Side-chain swaps in a nanobody against an MmcQ/YjbR family protein

The starting design was a nanobody (VHH) of 125 residues, modelled with all three CDR loops against an MmcQ/YjbR family DNA-binding protein from Bacillota. The target sequence may represent a single domain of that protein.

Target sequence: MTFQETISAYIQERYQITPDFPFKKHPDYLVFRHPRNAKWFALIMPLDAQLLGATENKQLTILTVKLAPELIALLKNQPGYFPAYHMNKEHWLSLSEEIPLSQVFSFIDESYQRSY

Starting nanobody sequence: DVQLVESGGGSVQAGGSLRLSCAASGKRIYDLTAGWFRQAPGKEREGVAAGSNAGDTTYYADSVKGRFTVSLDNAENTVYLQMNSLKPEDTALYYCAATEDLFITKISPKNFDYWGQGTQVTVSS

Residues are numbered sequentially along each chain, with no antibody numbering scheme. All structures and binding outcomes here are predictions, with no measurements behind them.

In the binder's CDR1, Tyr30 lay against target Ala38 and Lys39, and Asp31 formed a salt bridge with target Arg33, which also had the like charge of binder Arg28 nearby. In CDR2, Ala54 rested on target Trp40 and Asp56 paired with target Lys66. In CDR3, Leu102 met target Phe23 and Trp40, while Phe103 sat among target Phe23, Tyr29, Met45 and His86. Each trial made one swap in the best design so far, called the incumbent, and was judged against it.

Trial 1 made D56Y in CDR2, and the variant was predicted to bind worse. The aspartate had formed a salt bridge with target Lys66, whereas the tyrosine variant could not be placed reliably. Tyrosine is bulky and uncharged, so loss of the charge pair was a plausible cause.

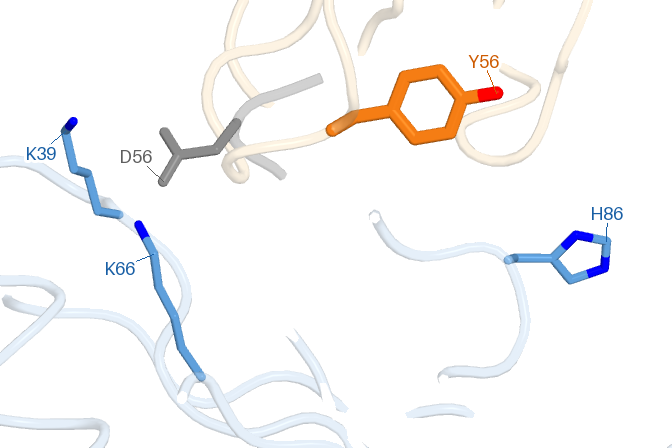
The D56Y variant is laid onto the earlier design's pose near target Lys39, Lys66 and His86, with the old side chain gray, the new one orange and target residues blue. The close-ups each come from a single predicted structure, whose polar contacts are dashed; the text follows the consensus of the predictions, so the two can differ.

Trial 2, Y30V in CDR1, was predicted to be neutral, and the starting design remained the incumbent. The tyrosine had leaned on target Ala38 and Lys39. No dependable pose emerged with valine, so the contacts could not explain why a smaller hydrophobic side chain was tolerated.

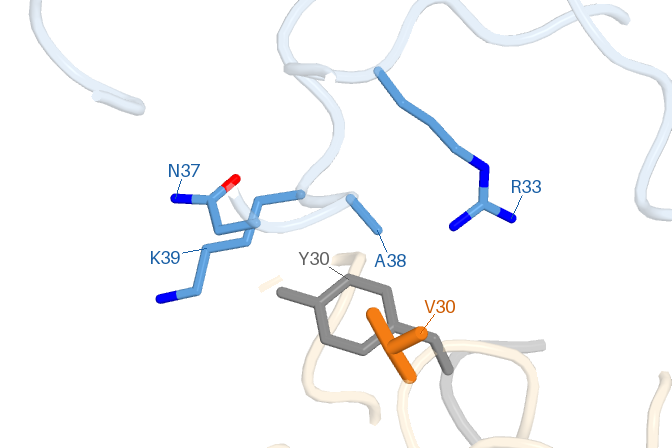
Y30V is shown with target Arg33, Asn37, Ala38 and Lys39.

In trial 3, D56L was disfavored by the calculation. Leucine resembles aspartate in shape but offers target Lys66 no counter-charge, and the variant's placement was uncertain. With both an aromatic and an aliphatic replacement faring worse, the carboxylate appeared to be what mattered here.

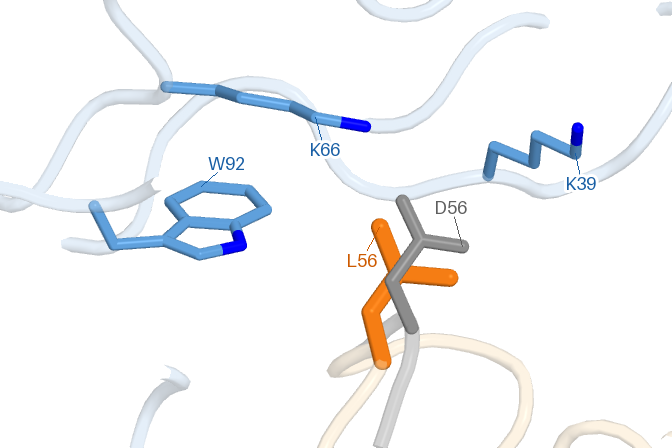
D56L is shown beside target Lys39, Lys66 and Trp92.

Trial 4 introduced S52R in CDR2, which outperformed the starting design in silico and was carried forward. The serine had made no consistent contact, and the arginine only grazed target Trp40, but the nanobody shifted its pose. Binder Tyr30 now reached target Trp40, and the backbones of binder Gly55 and Asp56 hydrogen-bonded to target Asn88, in the glycine's case to its backbone. Binder Phe103 lost touch with target Phe23. The benefit probably owed more to this reseating than to the arginine's own contact, a reason to inspect the whole interface after any swap.

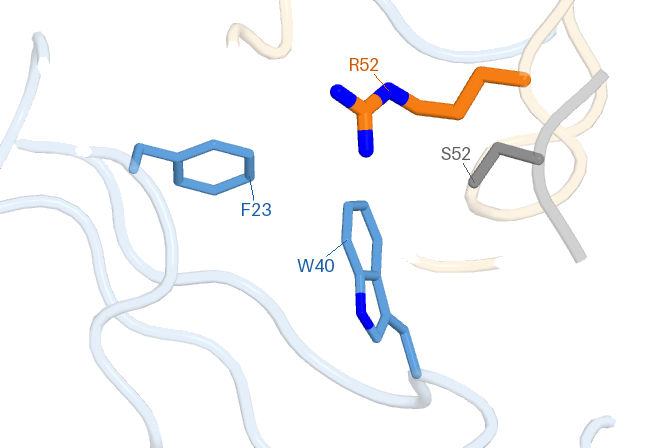
S52R appears with target Phe23 and Trp40.

With Y30G, trial 5 gave a design expected to be a far weaker binder. In the new incumbent, Tyr30 lay against target Lys39 and Trp40 and hydrogen-bonded to the Trp40 backbone. Glycine has no side chain to do this and also makes a loop more flexible, and no trustworthy pose was found. The valine swap had been tolerated before the Trp40 contacts existed, so the tyrosine may have grown more important with the shift.

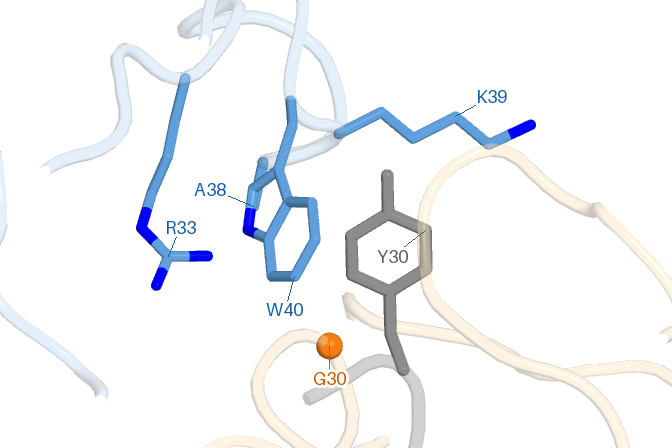
Y30G is drawn with target Arg33, Ala38, Lys39 and Trp40.

Trial 6 tested D31S in CDR1, a swap predicted to be strongly deleterious. The aspartate had held a salt bridge with target Arg33, and the serine variant had no well-defined placement. A short, neutral hydroxyl side chain was probably a poor substitute for a carboxylate facing an arginine.

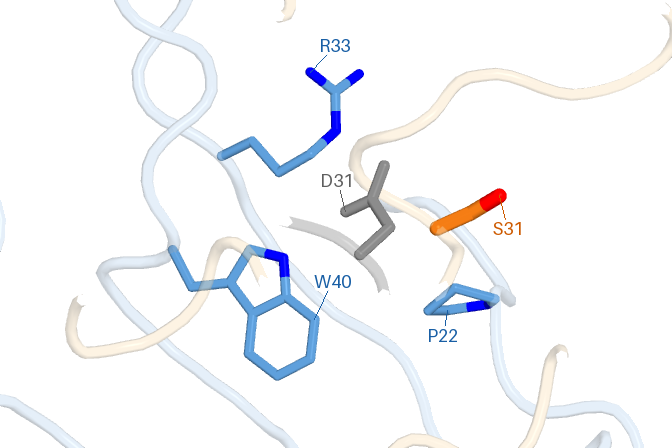
D31S is shown near target Pro22, Arg33 and Trp40.

In trial 7, T105Q in CDR3 was neither favored nor disfavored by the calculation, and it was not kept. Threonine had only brushed target His86, while the longer glutamine settled against it. Fuller contact brought no evident gain, perhaps because ordering a flexible polar side chain cost about as much as it returned.

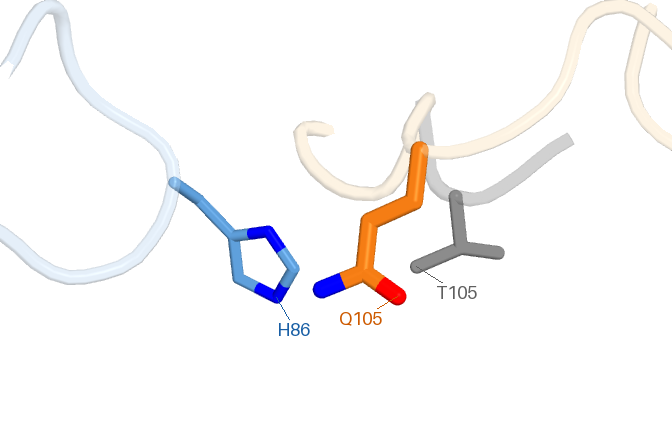
T105Q is shown next to target His86.

The swap in trial 8 was D31Q, and it underperformed in silico by a wide margin. Glutamine can form hydrogen bonds but cannot reproduce the salt bridge to target Arg33, and the variant's pose was unresolved. Since short and long neutral replacements had both suffered, the negative charge was the likely requirement.

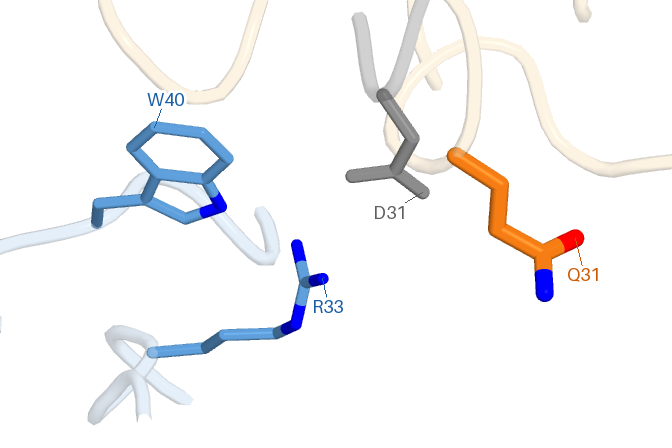
D31Q appears alongside target Arg33 and Trp40.

Trial 9 placed A54M in CDR2, and the design was predicted to bind much worse. The alanine's methyl group had rested directly on target Trp40, whereas methionine yielded no reliable pose. Methionine often suits an aromatic neighbor, but there may have been no room for its length at such close range.

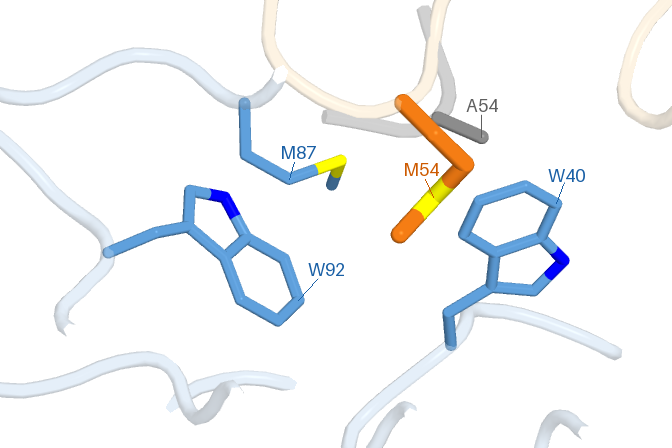
A54M is drawn with target Trp40, Met87 and Trp92.

In trial 10, R28W in CDR1 was predicted to be deleterious. The swap removed the positive charge near target Arg33 and laid an indole ring against target Asn37 and Ala38, while binder Asp31 gained a hydrogen bond to target Trp40. These changes looked helpful on paper and did not explain the result.

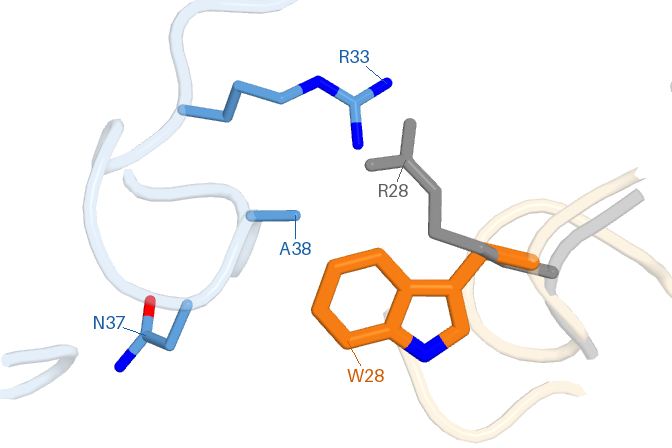
R28W is shown with target Arg33, Asn37 and Ala38.

Trial 11 made F103W in CDR3, which was predicted to bind about as well as the incumbent and did not replace it. Phenylalanine had contacted target His26, Tyr29, Tyr85 and His86. Tryptophan kept those neighbors and also reached target Phe23 and Met45. This largely aromatic patch apparently accommodated a bigger ring without rewarding it.

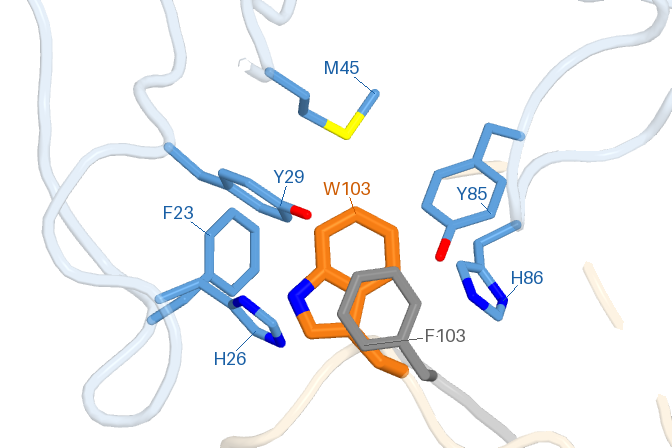
F103W is shown among target Phe23, His26, Tyr29, Met45, Tyr85 and His86.

Trial 12 made F103M at the same position, and this swap was favored by the calculation, joining S52R in the incumbent. Methionine kept contact with target Tyr29 and His86, gave up His26 and Tyr85, and picked up Phe23. Elsewhere, binder Tyr30 regained target Ala38. Reaching Phe23 was unlikely to be the whole explanation, because tryptophan had done that too. A flexible thioether may simply have fitted between the target's rings more comfortably than a rigid aromatic group.

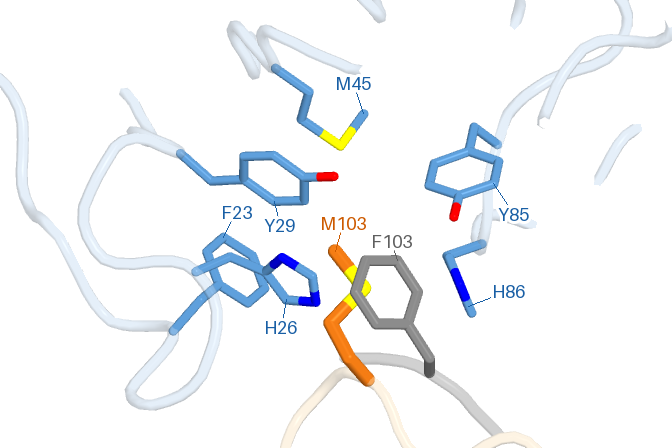
F103M is drawn amid target Phe23, His26, Tyr29, Met45, Tyr85 and His86.

Y30S, in trial 13, was expected to give a much weaker binder. The tyrosine now spanned target Ala38, Lys39 and Trp40 and retained its hydrogen bond to the Trp40 backbone. The serine variant could not be positioned with any certainty. Serine also carries a hydroxyl, but presumably lacked the reach and the broad surface that the ring provided.

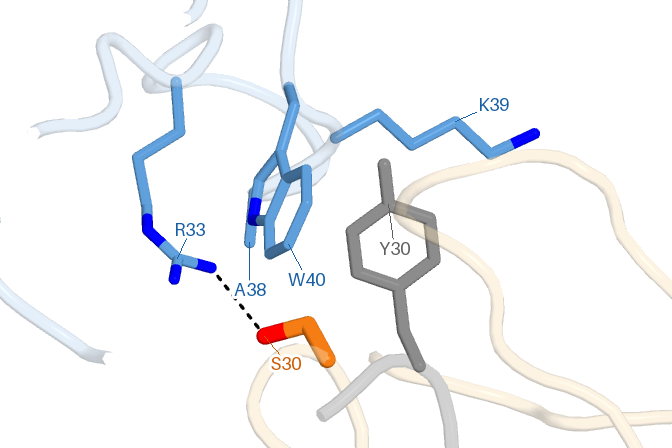
Y30S appears with target Arg33, Ala38, Lys39 and Trp40.

Trial 14 introduced T57L in CDR2, which was predicted to be beneficial and was added to the incumbent. Threonine had lain against target Met87, and leucine kept that contact while extending to target Asn88. A larger, nonpolar side chain plausibly covered the methionine better, next to the place where the CDR2 backbone was already hydrogen-bonded to the target.

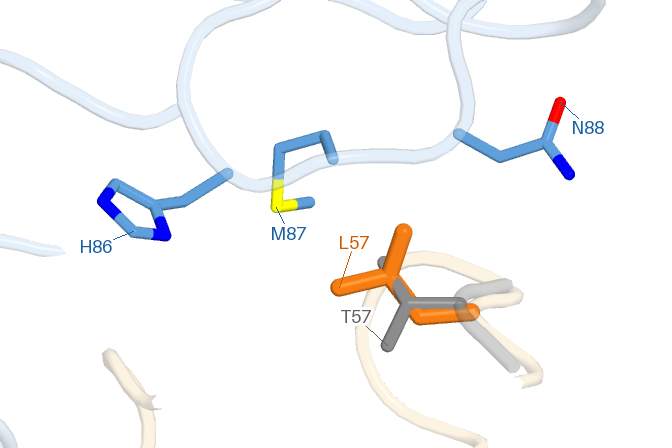
T57L is shown beside target His86, Met87 and Asn88.

In trial 15, A54G underperformed the incumbent in silico. Where alanine had sat against target Trp40, glycine made only glancing contact with Trp40 and Met87. New interactions appeared elsewhere: the binder's Gly55 backbone hydrogen-bonded to target Trp92, binder Asp101 paired with target Lys25, and binder Leu102 met target Pro22. Binder Arg28 was also no longer close to target Arg33. However, binder Tyr30 lost its contact with target Lys39 and its hydrogen bond to the Trp40 backbone. The loosening around Trp40 seemed to outweigh the gains. Taken with the methionine result, this suggested that a methyl group was about the size this position needed.

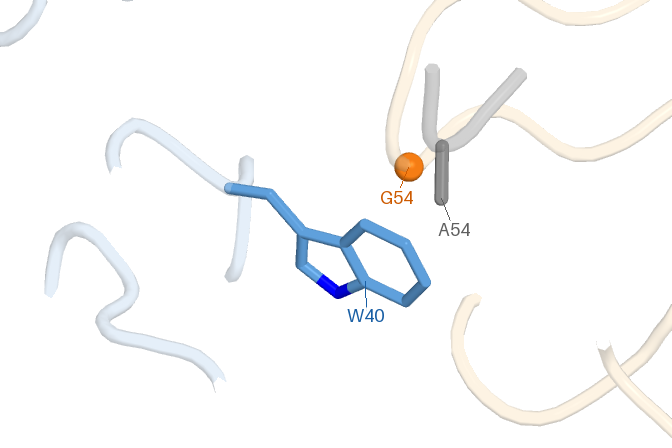
A54G is shown with target Trp40.

Trial 16 applied M103F, restoring the original residue, and the variant was predicted to bind worse. By this stage the methionine touched target Phe23, Tyr29, Tyr85 and His86. Phenylalanine met all of these plus target Met45, and binder Asp101 gained a salt bridge with target Lys25. The contacts alone did not account for the decline, but the preference for methionine had now held both with and without T57L.

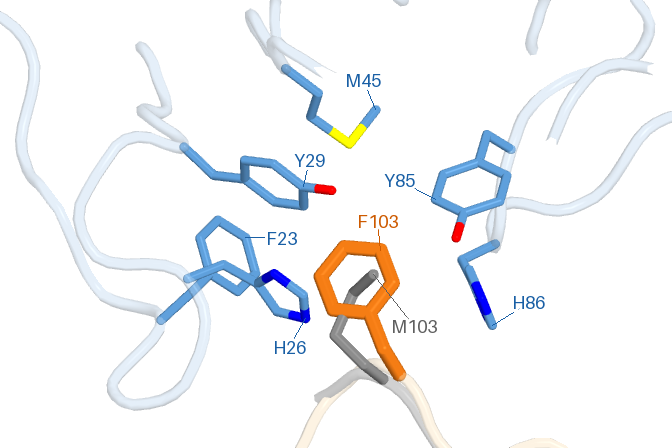
M103F appears among target Phe23, His26, Tyr29, Met45, Tyr85 and His86.

For trial 17 the swap was R28F, which was predicted to be neutral and left the incumbent unchanged. Phenylalanine removed the like charge near target Arg33 and rested on target Ala38. Neither aromatic residue tried here had helped, so the apparent repulsion may have been mild, as it can be when water screens the charges.

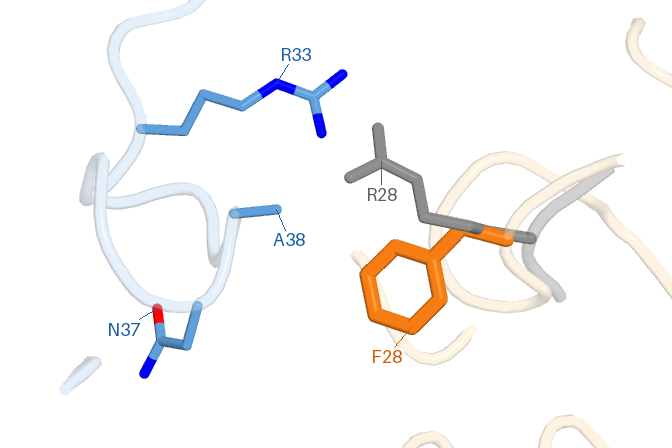
R28F is drawn near target Arg33, Asn37 and Ala38.

Trial 18 tested Y30M, and the calculation strongly disfavored it. Methionine retained only the contact with target Ala38, losing those with Lys39 and Trp40 as well as the hydrogen bond to the Trp40 backbone. Hydrophobic bulk alone therefore seemed insufficient in this pose, just as a hydroxyl alone had been with serine.

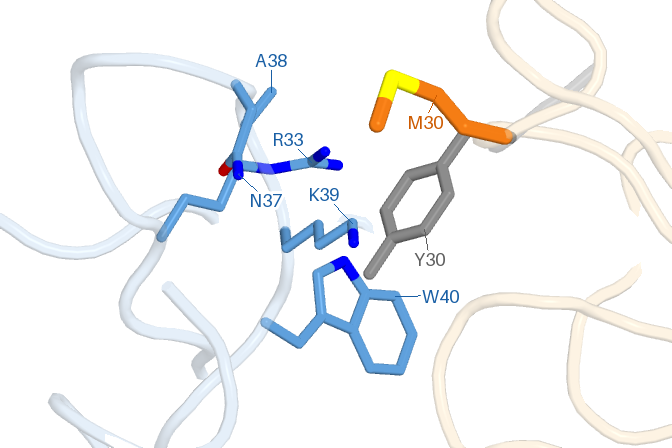
Y30M is shown with target Arg33, Asn37, Ala38, Lys39 and Trp40.

The best design overall was the incumbent from trial 14, carrying S52R, T57L and F103M. It was predicted to bind far better than the starting design, and its interface was modelled with confidence.

Final nanobody sequence: DVQLVESGGGSVQAGGSLRLSCAASGKRIYDLTAGWFRQAPGKEREGVAAGRNAGDLTYYADSVKGRFTVSLDNAENTVYLQMNSLKPEDTALYYCAATEDLMITKISPKNFDYWGQGTQVTVSS

In the final model, binder Arg52 lay against target Trp40 and hydrogen-bonded to the backbone of target His86. Binder Asp56 supplemented its salt bridge with hydrogen bonds to target Trp92 and, through its backbone, Asn88. Binder Glu100 paired with target Lys24.

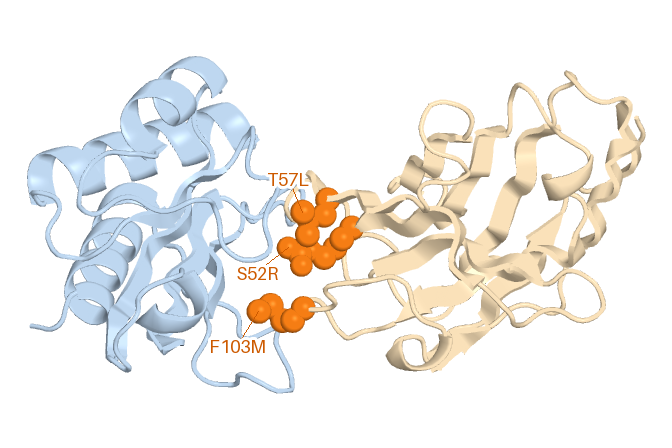
The whole final complex is shown with the target pale blue, the binder pale orange and the side chains that differ from the start as orange spheres.

For this target, the predictions favored acidic side chains at binder positions 31 and 56, facing target Arg33 and Lys66. Around target Trp40, they favored arginine at 52, a small alanine at 54 and, once the pose had shifted, tyrosine at 30 with both its ring and its hydroxyl. They preferred leucine at 57 against target Met87 and Asn88, and a flexible methionine at 103 within the aromatic patch. Binder Gly55, Glu100 and Leu102 also took part in the interface but were never varied, while the swaps tried at 28 and 105 brought no advantage. The changes to avoid, by these predictions, were neutralizing either aspartate, replacing Tyr30 once it engaged target Trp40, enlarging or shrinking Ala54, and adding aromatic bulk merely to touch more of the target.